Client: The target is a nucleotidyltransferase family protein from Oligoflexus.

Target sequence: MAIKISFDAQQLQEFCEEQKVKRLALFGSVLRDDFSPNSDIDVLVEFEEGQTPSLLWWPDMLERLSKIFGGRKVDLVTLKSLNPRLKPIVLAEAVNQYVQKR

Starting binder: SPLLAELARRIKRLAPRLEAVAGKDPQAYIDTLDEIISVIERYDRITTEPAAKERARRLLAFFRRRRHNYLNPR

Here is the predicted structure of the unmutated complex.
């Protein structure tokens, strides 16, 4: 549905292209009326096959996403890393912000 | 740096295990996260370079937060 935050879509596109992201979506409180200045940004990401960045570099990647989302903390997960209880809930509500063209 | 290369190698070995269990076995996922955290803690204790300690601190914050969020879903 409607997300409760504004951000620079060009910066997000550049991030996704550089990191080989296939799809990036938002879920969680950013979609709801209880979203607040202290709320984290929950991000679902899918990388191109074989292109998932080393976990060693994930903090750098999260810092860049945080800057794109106004300095907020970012919780970045892949579909494979979701708690199984949450997976159907997240898939039902997630709102795409970037989808790689073929 | 031999220490960073060793850290990178250990994380690279553990990452597929984390992926393999994440959607299937919550206890194994947490155990694997704890192993990764332990490896980074050892690296932090051994390294003396300020930039390397900063990287270790950021990695620990990331994996500890991921552990917490996995156990406390919203």
């Amino acid at each position: 549905m409607a997300i409760k935050i504004s951000f620079d879509a060009q910066q997000l596109q550049e991030f996704c292209e550089e990191q080989k992201v296939k799809r990036l979506a938002l879920f969680g409180s950013v979609l709801r009326d209880d979203f607040s200045p202290n709320s984290d940004i929950d991000v679902l990401v899918e990388f191109e096959e074989g292109q998932t960045p080393s976990l060693l570099w994930w903090p750098d990647m999260l810092e860049r996403l945080s800057k794109i989302f106004g300095g907020r903390k970012v919780d970045l997960v892949t579909l494979k890393s979701l708690n199984p209880r949450l997976k159907p809930i997240v898939l039902a509500e997630a709102v795409n912000q970037y989808v790689q063209k073929r | 740096s031999p220490l960073l290369a060793e850290l990178a190698r250990r994380i690279k070995r553990l990452a597929p295990r984390l992926e393999a269990v994440a959607g299937k076995d919550p206890q194994a996922y947490i155990d694997t996260l704890d192993e990764i955290i332990s490896v980074i803690e050892r690296y932090d204790r051994i390294t003396t370079e300020p930039a390397a300690k900063e990287r270790a601190r950021r990695l620990l914050a990331f994996f500890r937060r991921r552990r917490h969020n996995y156990l406390n879903p919203r």

Consultant: Every structure here, and every verdict on whether binding rises, falls or holds, is computed rather than measured.

Client: What do A8Y in the binder's first helix and G23D in the following loop do?

Consultant: The mutant is predicted to bind better. Tyr8 packs against target Leu56, which alanine hardly reached. Gly23 only grazed the target, whereas Asp23 forms a salt bridge with its Lys87. Either could explain the gain, and both are carried forward.

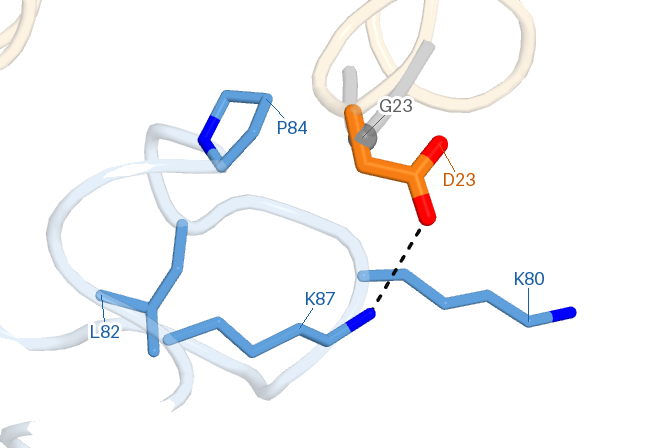
G23D near target Lys80 and Lys87, with the old side chain gray, the new one orange and target residues blue. Here and below, any dashes link polar atoms that lie close in one sampled model; the text counts only contacts that most of the models share.

Client: And N69R, in the third helix?

Consultant: Predicted binding is essentially unchanged. Asn69 hydrogen-bonds to target Asp75, while arginine forms salt bridges with Asp75 and Asp42. Binder Arg65 loses a hydrogen bond, perhaps offsetting them. Asn69 stays.

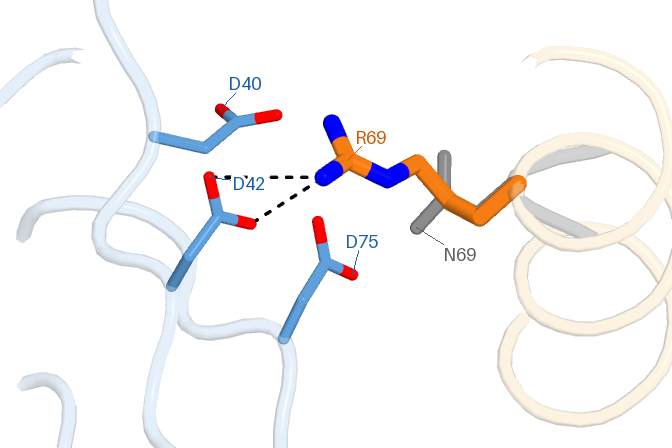
N69R beside target Asp40, Asp42 and Asp75.

Client: What about F62W, in the same helix?

Consultant: It is predicted to bind worse. Phe62 nestles among target Leu55, Trp58, Pro59 and Leu62. Tryptophan loses Pro59, and binder Arg65 and Arg66 lose hydrogen bonds to the target backbone, suggesting that the larger ring displaces the helix.

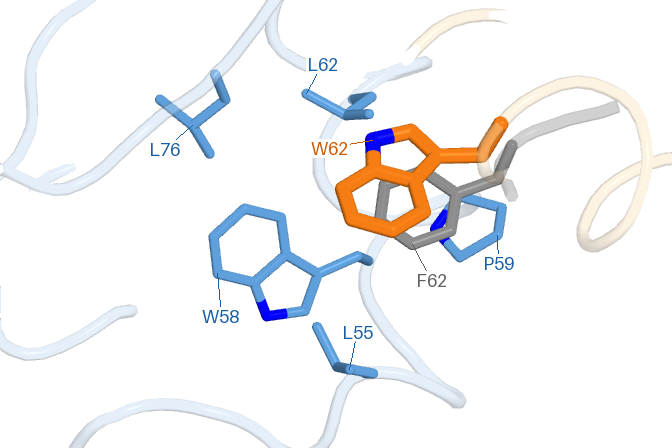
F62W among target Leu55, Trp58, Pro59 and Leu62.

Client: K12P, in the first helix?

Consultant: The calculation disfavors it. Both residues touch target Leu56, so contacts don't explain the loss. Proline, lacking a backbone amide hydrogen, may distort the helix.

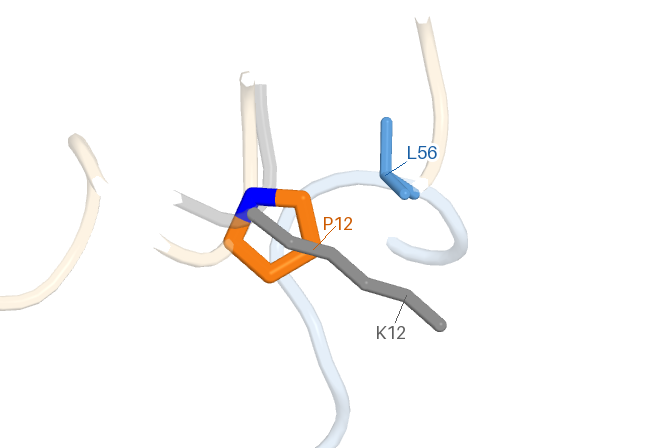
K12P next to target Leu56.

Client: How do F63H and R65A fare together?

Consultant: They bring a large predicted loss, with no reliable placement of the binder. Phe63 had packed against target Leu55, while Arg65 paired with Asp40 and contacted Lys73 and Val74. This mutant cannot tell us which matters more.

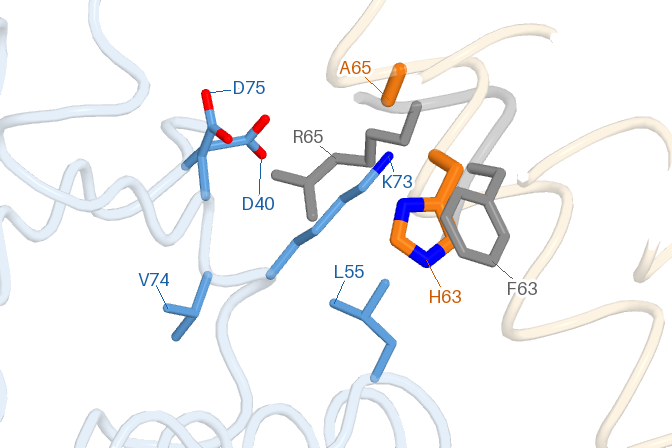
F63H and R65A near target Asp40, Leu55, Lys73 and Val74.

Client: K12E with L59I?

Consultant: The calculation finds little difference, so neither is kept. Glu12 still touches target Leu56 and adds a hydrogen bond to Ser54. Ile59, in the third helix, retains target Leu56 but loses Pro59. The effects may be small or may cancel.

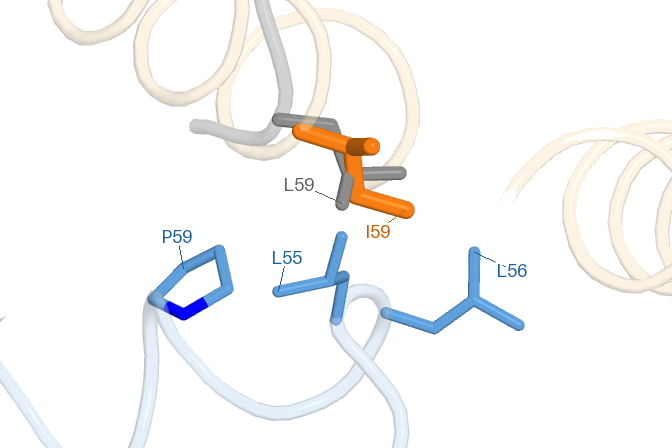
L59I beside target Leu56 and Pro59.

Client: R55Y in the third helix, with P73Q in the terminal loop?

Consultant: This pair is predicted to impair binding greatly. Tyr55 keeps a hydrogen bond to the backbone of target Leu56 but forfeits arginine's salt bridge with Asp60. Gln73 touches target Leu86 as proline did, though it may leave the loop less rigid.

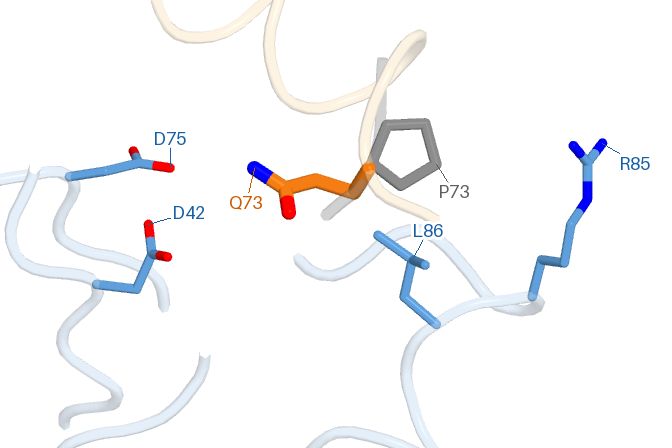
P73Q near target Arg85 and Leu86.

Client: L18S and Y29I, in the first and second helices?

Consultant: The mutant is predicted to bind far more weakly, and its position is uncertain. Leu18 and Tyr29 scarcely contact the target, so they may instead support the binder's fold.

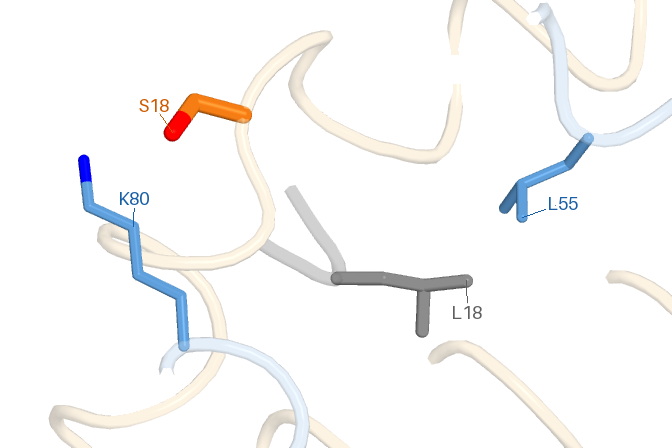
L18S, with the mutant laid onto the earlier design's pose, near target Leu55 and Lys80.

Client: P16I and E19D, both in the first helix?

Consultant: The calculation favors them, and both join the best design so far. The shorter Asp19 keeps the salt bridge to target Lys80 and adds a backbone hydrogen bond, while binder Ala22 and Asp23 also gain contacts with that lysine. Position 16 has no lasting contact, but removing proline may regularize the helix. Their contributions cannot be separated.

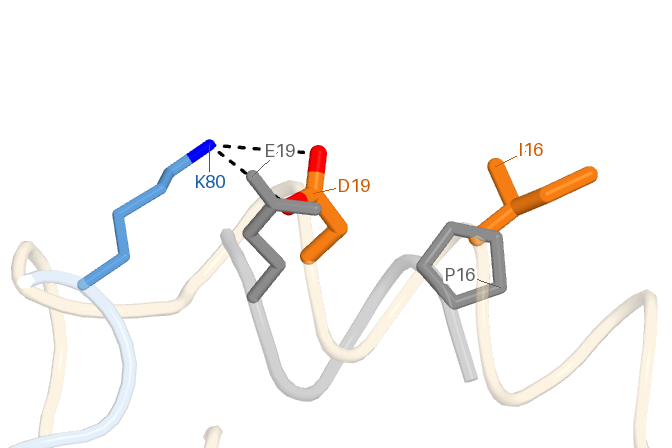
E19D and P16I with target Lys80.

Client: R58L with Y70M, in the third helix?

Consultant: They are predicted to bind much worse. Leu58 gives up arginine's salt bridges to target Asp60 and Glu63 and hardly reaches Pro59. Met70 retains target Asn83 but loses tyrosine's packing against Leu82.

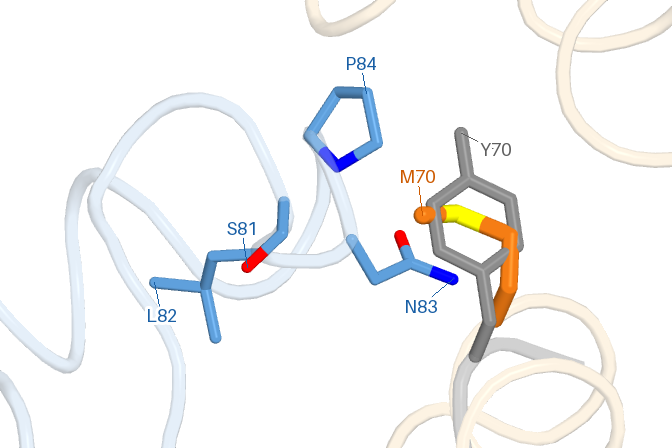
Y70M beside target Leu82 and Asn83.

Client: F63W by itself?

Consultant: It causes a large predicted loss, leaving no dependable model of the complex. Phenylalanine sits against target Leu55, possibly in too tight a space for tryptophan. That also casts suspicion on the earlier F63H.

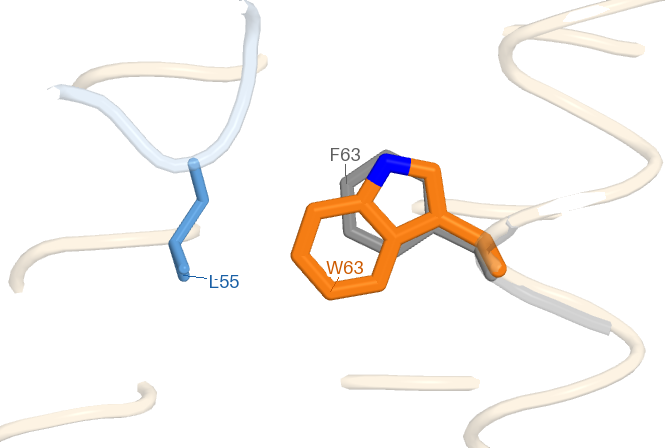
F63W near target Leu55.

Client: R55K and R74K?

Consultant: Predicted binding holds about level, and the arginines stay. Lys55 loses the bonds to target Leu56 and Asp60, and Lys74, at the binder's tip, loses a faint touch on target Leu86. Arg55's contacts therefore look dispensable.

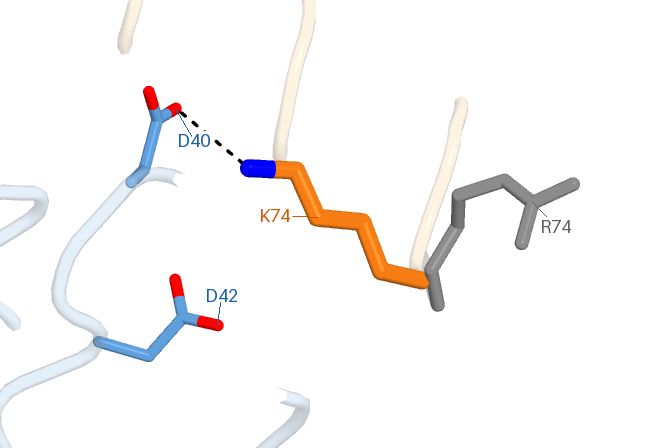
R74K near target Asp40 and Asp42.

Client: R42E, in the second helix, with R58I?

Consultant: The calculation is indifferent, so neither is adopted. Position 42 makes no stable contact. Ile58 still packs on target Pro59 but loses both salt bridges. Their loss alone thus seems unlikely to explain R58L with Y70M, where lost packing is a better suspect.

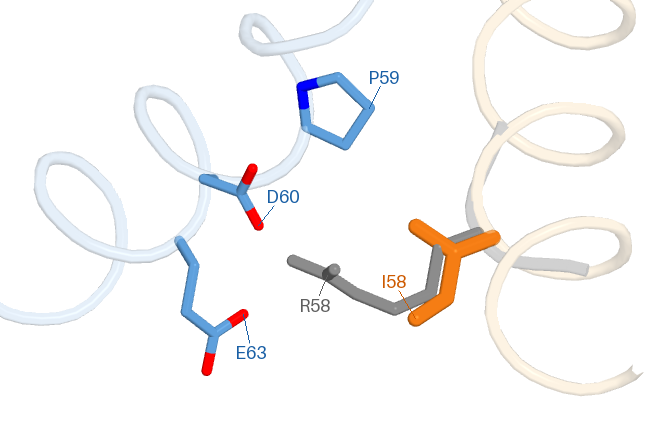
R58I beside target Pro59, Asp60 and Glu63.

Client: And R65A alone?

Consultant: It is predicted to bind about equally well, despite losing target Asp40 and Lys73. Arg65 stays, but this points further to F63H as the trouble in the earlier pair.

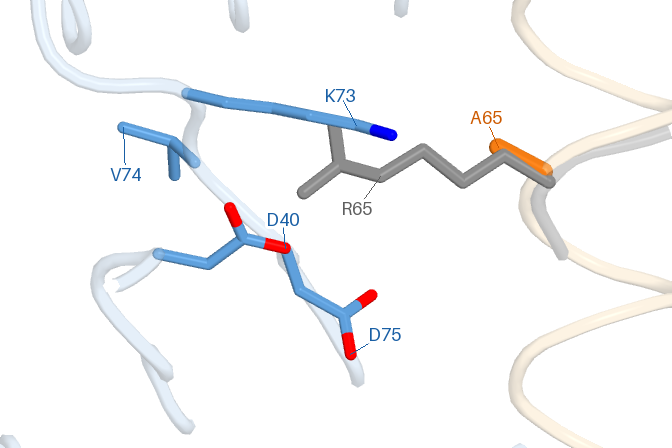
R65A near target Asp40 and Lys73.

Client: R65K with P73Q?

Consultant: The pair is strongly disfavored by the calculation. Lys65 preserves the salt bridge to target Asp40, though not the Lys73 contact, and Gln73 still meets Leu86. Since alanine is tolerated at 65 and both P73Q mutants suffer badly, losing proline is the likelier cause.

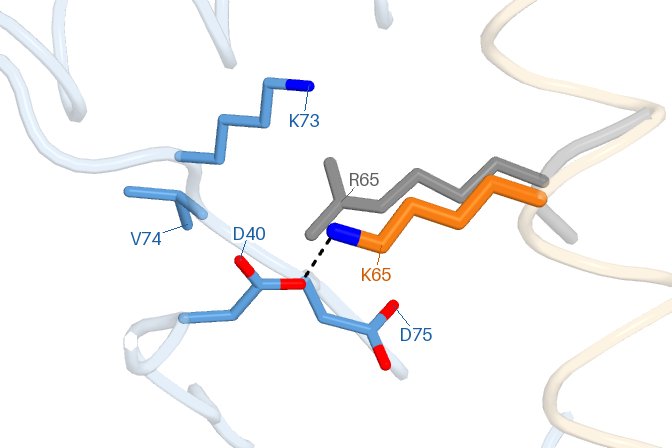
R65K near target Asp40 and Lys73.

Client: Y8V and K12L?

Consultant: This mutant is predicted to bind more weakly. Leu12 packs against target Leu56 as lysine did, but Val8 seems too short to replace tyrosine's contact with it.

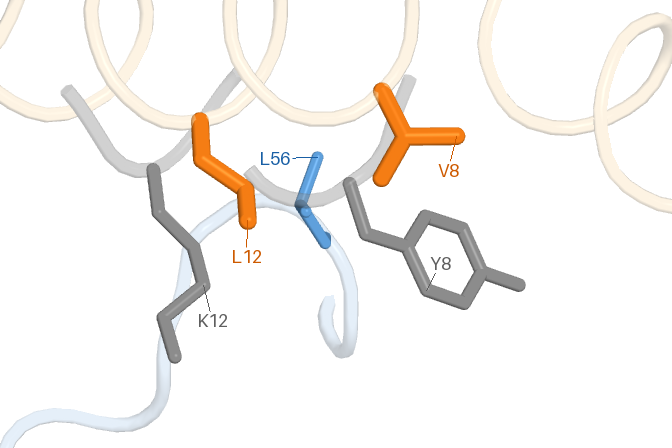
Y8V and K12L around target Leu56.

Client: D23Y with L59M?

Consultant: They are predicted to impair binding severely. Tyr23 lies against target Leu82, Asn83 and Pro84, abandoning Lys80 and Lys87, and binder Asp19 and Ala22 also lose contacts with Lys80. Met59 loses target Pro59, but so did the tolerated isoleucine, which suggests the aspartate matters more.

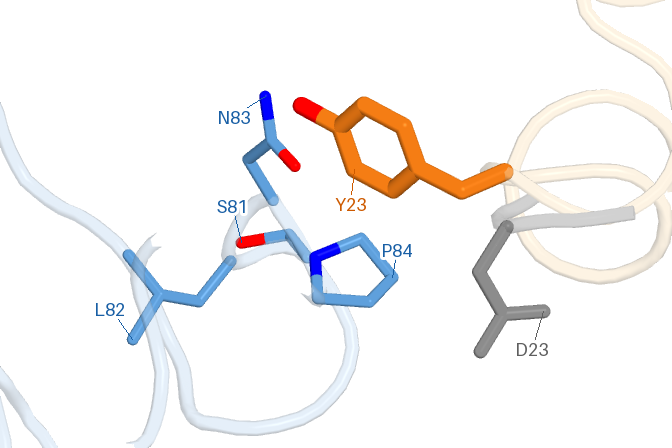
D23Y, with the old binder laid onto the new pose, beside target Leu82, Asn83 and Pro84.

Client: A15E, in the first helix?

Consultant: It is predicted to bind more tightly and is carried forward. Alanine only brushed target Leu55. Glutamate packs against Ser54 and Leu55 and hydrogen-bonds to Ser54 and the Leu55 backbone. Its carboxylate probably suits the exposed amides at the start of this target helix.

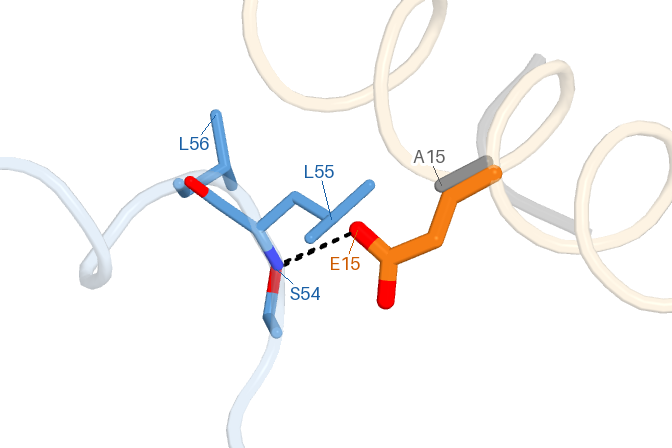
A15E beside target Ser54, Leu55 and Leu56.

Client: Y8A with K12Q?

Consultant: The result is a predicted loss. Both positions let go of target Leu56. The substitutions aren't separated, but both mutants that remove Tyr8 fare worse, supporting a role for its ring.

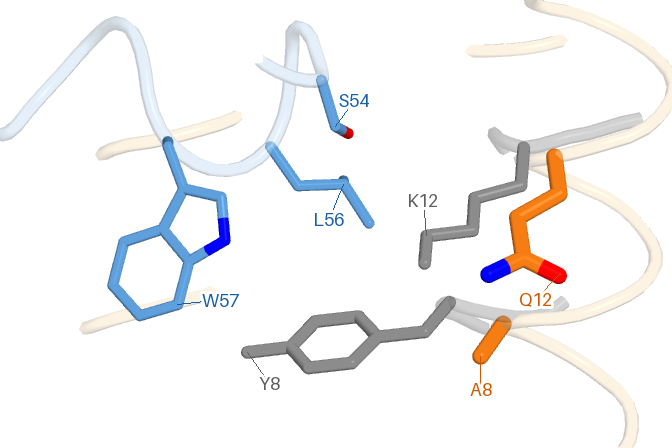
Y8A and K12Q near target Ser54, Leu56 and Trp57.

Client: Which design comes out best overall?

Consultant: The one carrying A8Y, A15E, P16I, E19D and G23D. It is predicted to bind far better than the start, with a confidently modelled interface.

Final sequence: SPLLAELYRRIKRLEIRLDAVADKDPQAYIDTLDEIISVIERYDRITTEPAAKERARRLLAFFRRRRHNYLNPR

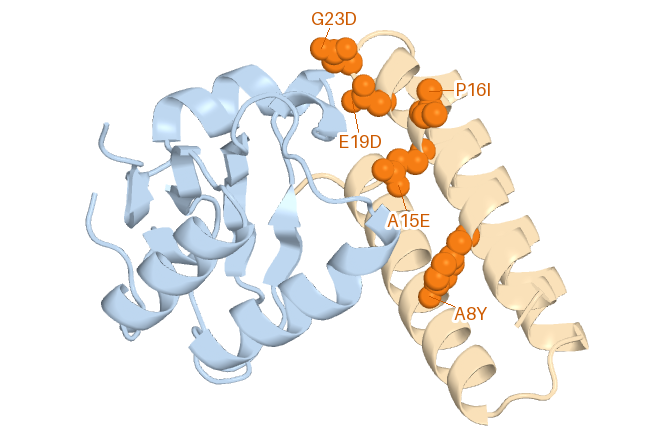
The final complex, with the target pale blue, the binder pale orange and side chains that differ from the start as orange spheres.

Client: So what does this target want from a binder?

Consultant: The predictions favor well-fitted hydrophobic cover for the target's patch of Leu55, Leu56, Trp58, Pro59 and Leu62. On the binder, that means phenylalanine at 62 and 63 and probably tyrosine at 8, supported by Ile11, Lys12 and Leu59. They also favor acidic binder residues alongside: Glu15 for target Ser54 and the Leu55 backbone, and Asp19 and Asp23 for target Lys80 and Lys87. Binder Tyr70 and Pro73, against target Asn83 and Leu86, appear worth keeping, though that evidence comes from paired substitutions.

Salt bridges from binder positions 55, 58 and 65 seem individually expendable, and adding them at 69 brings no predicted gain. The calculations argue against tryptophan at 62 or 63, proline at 12 and, less certainly, histidine at 63, tyrosine at 23, or replacing Leu18 and Tyr29, which may hold the binder in shape.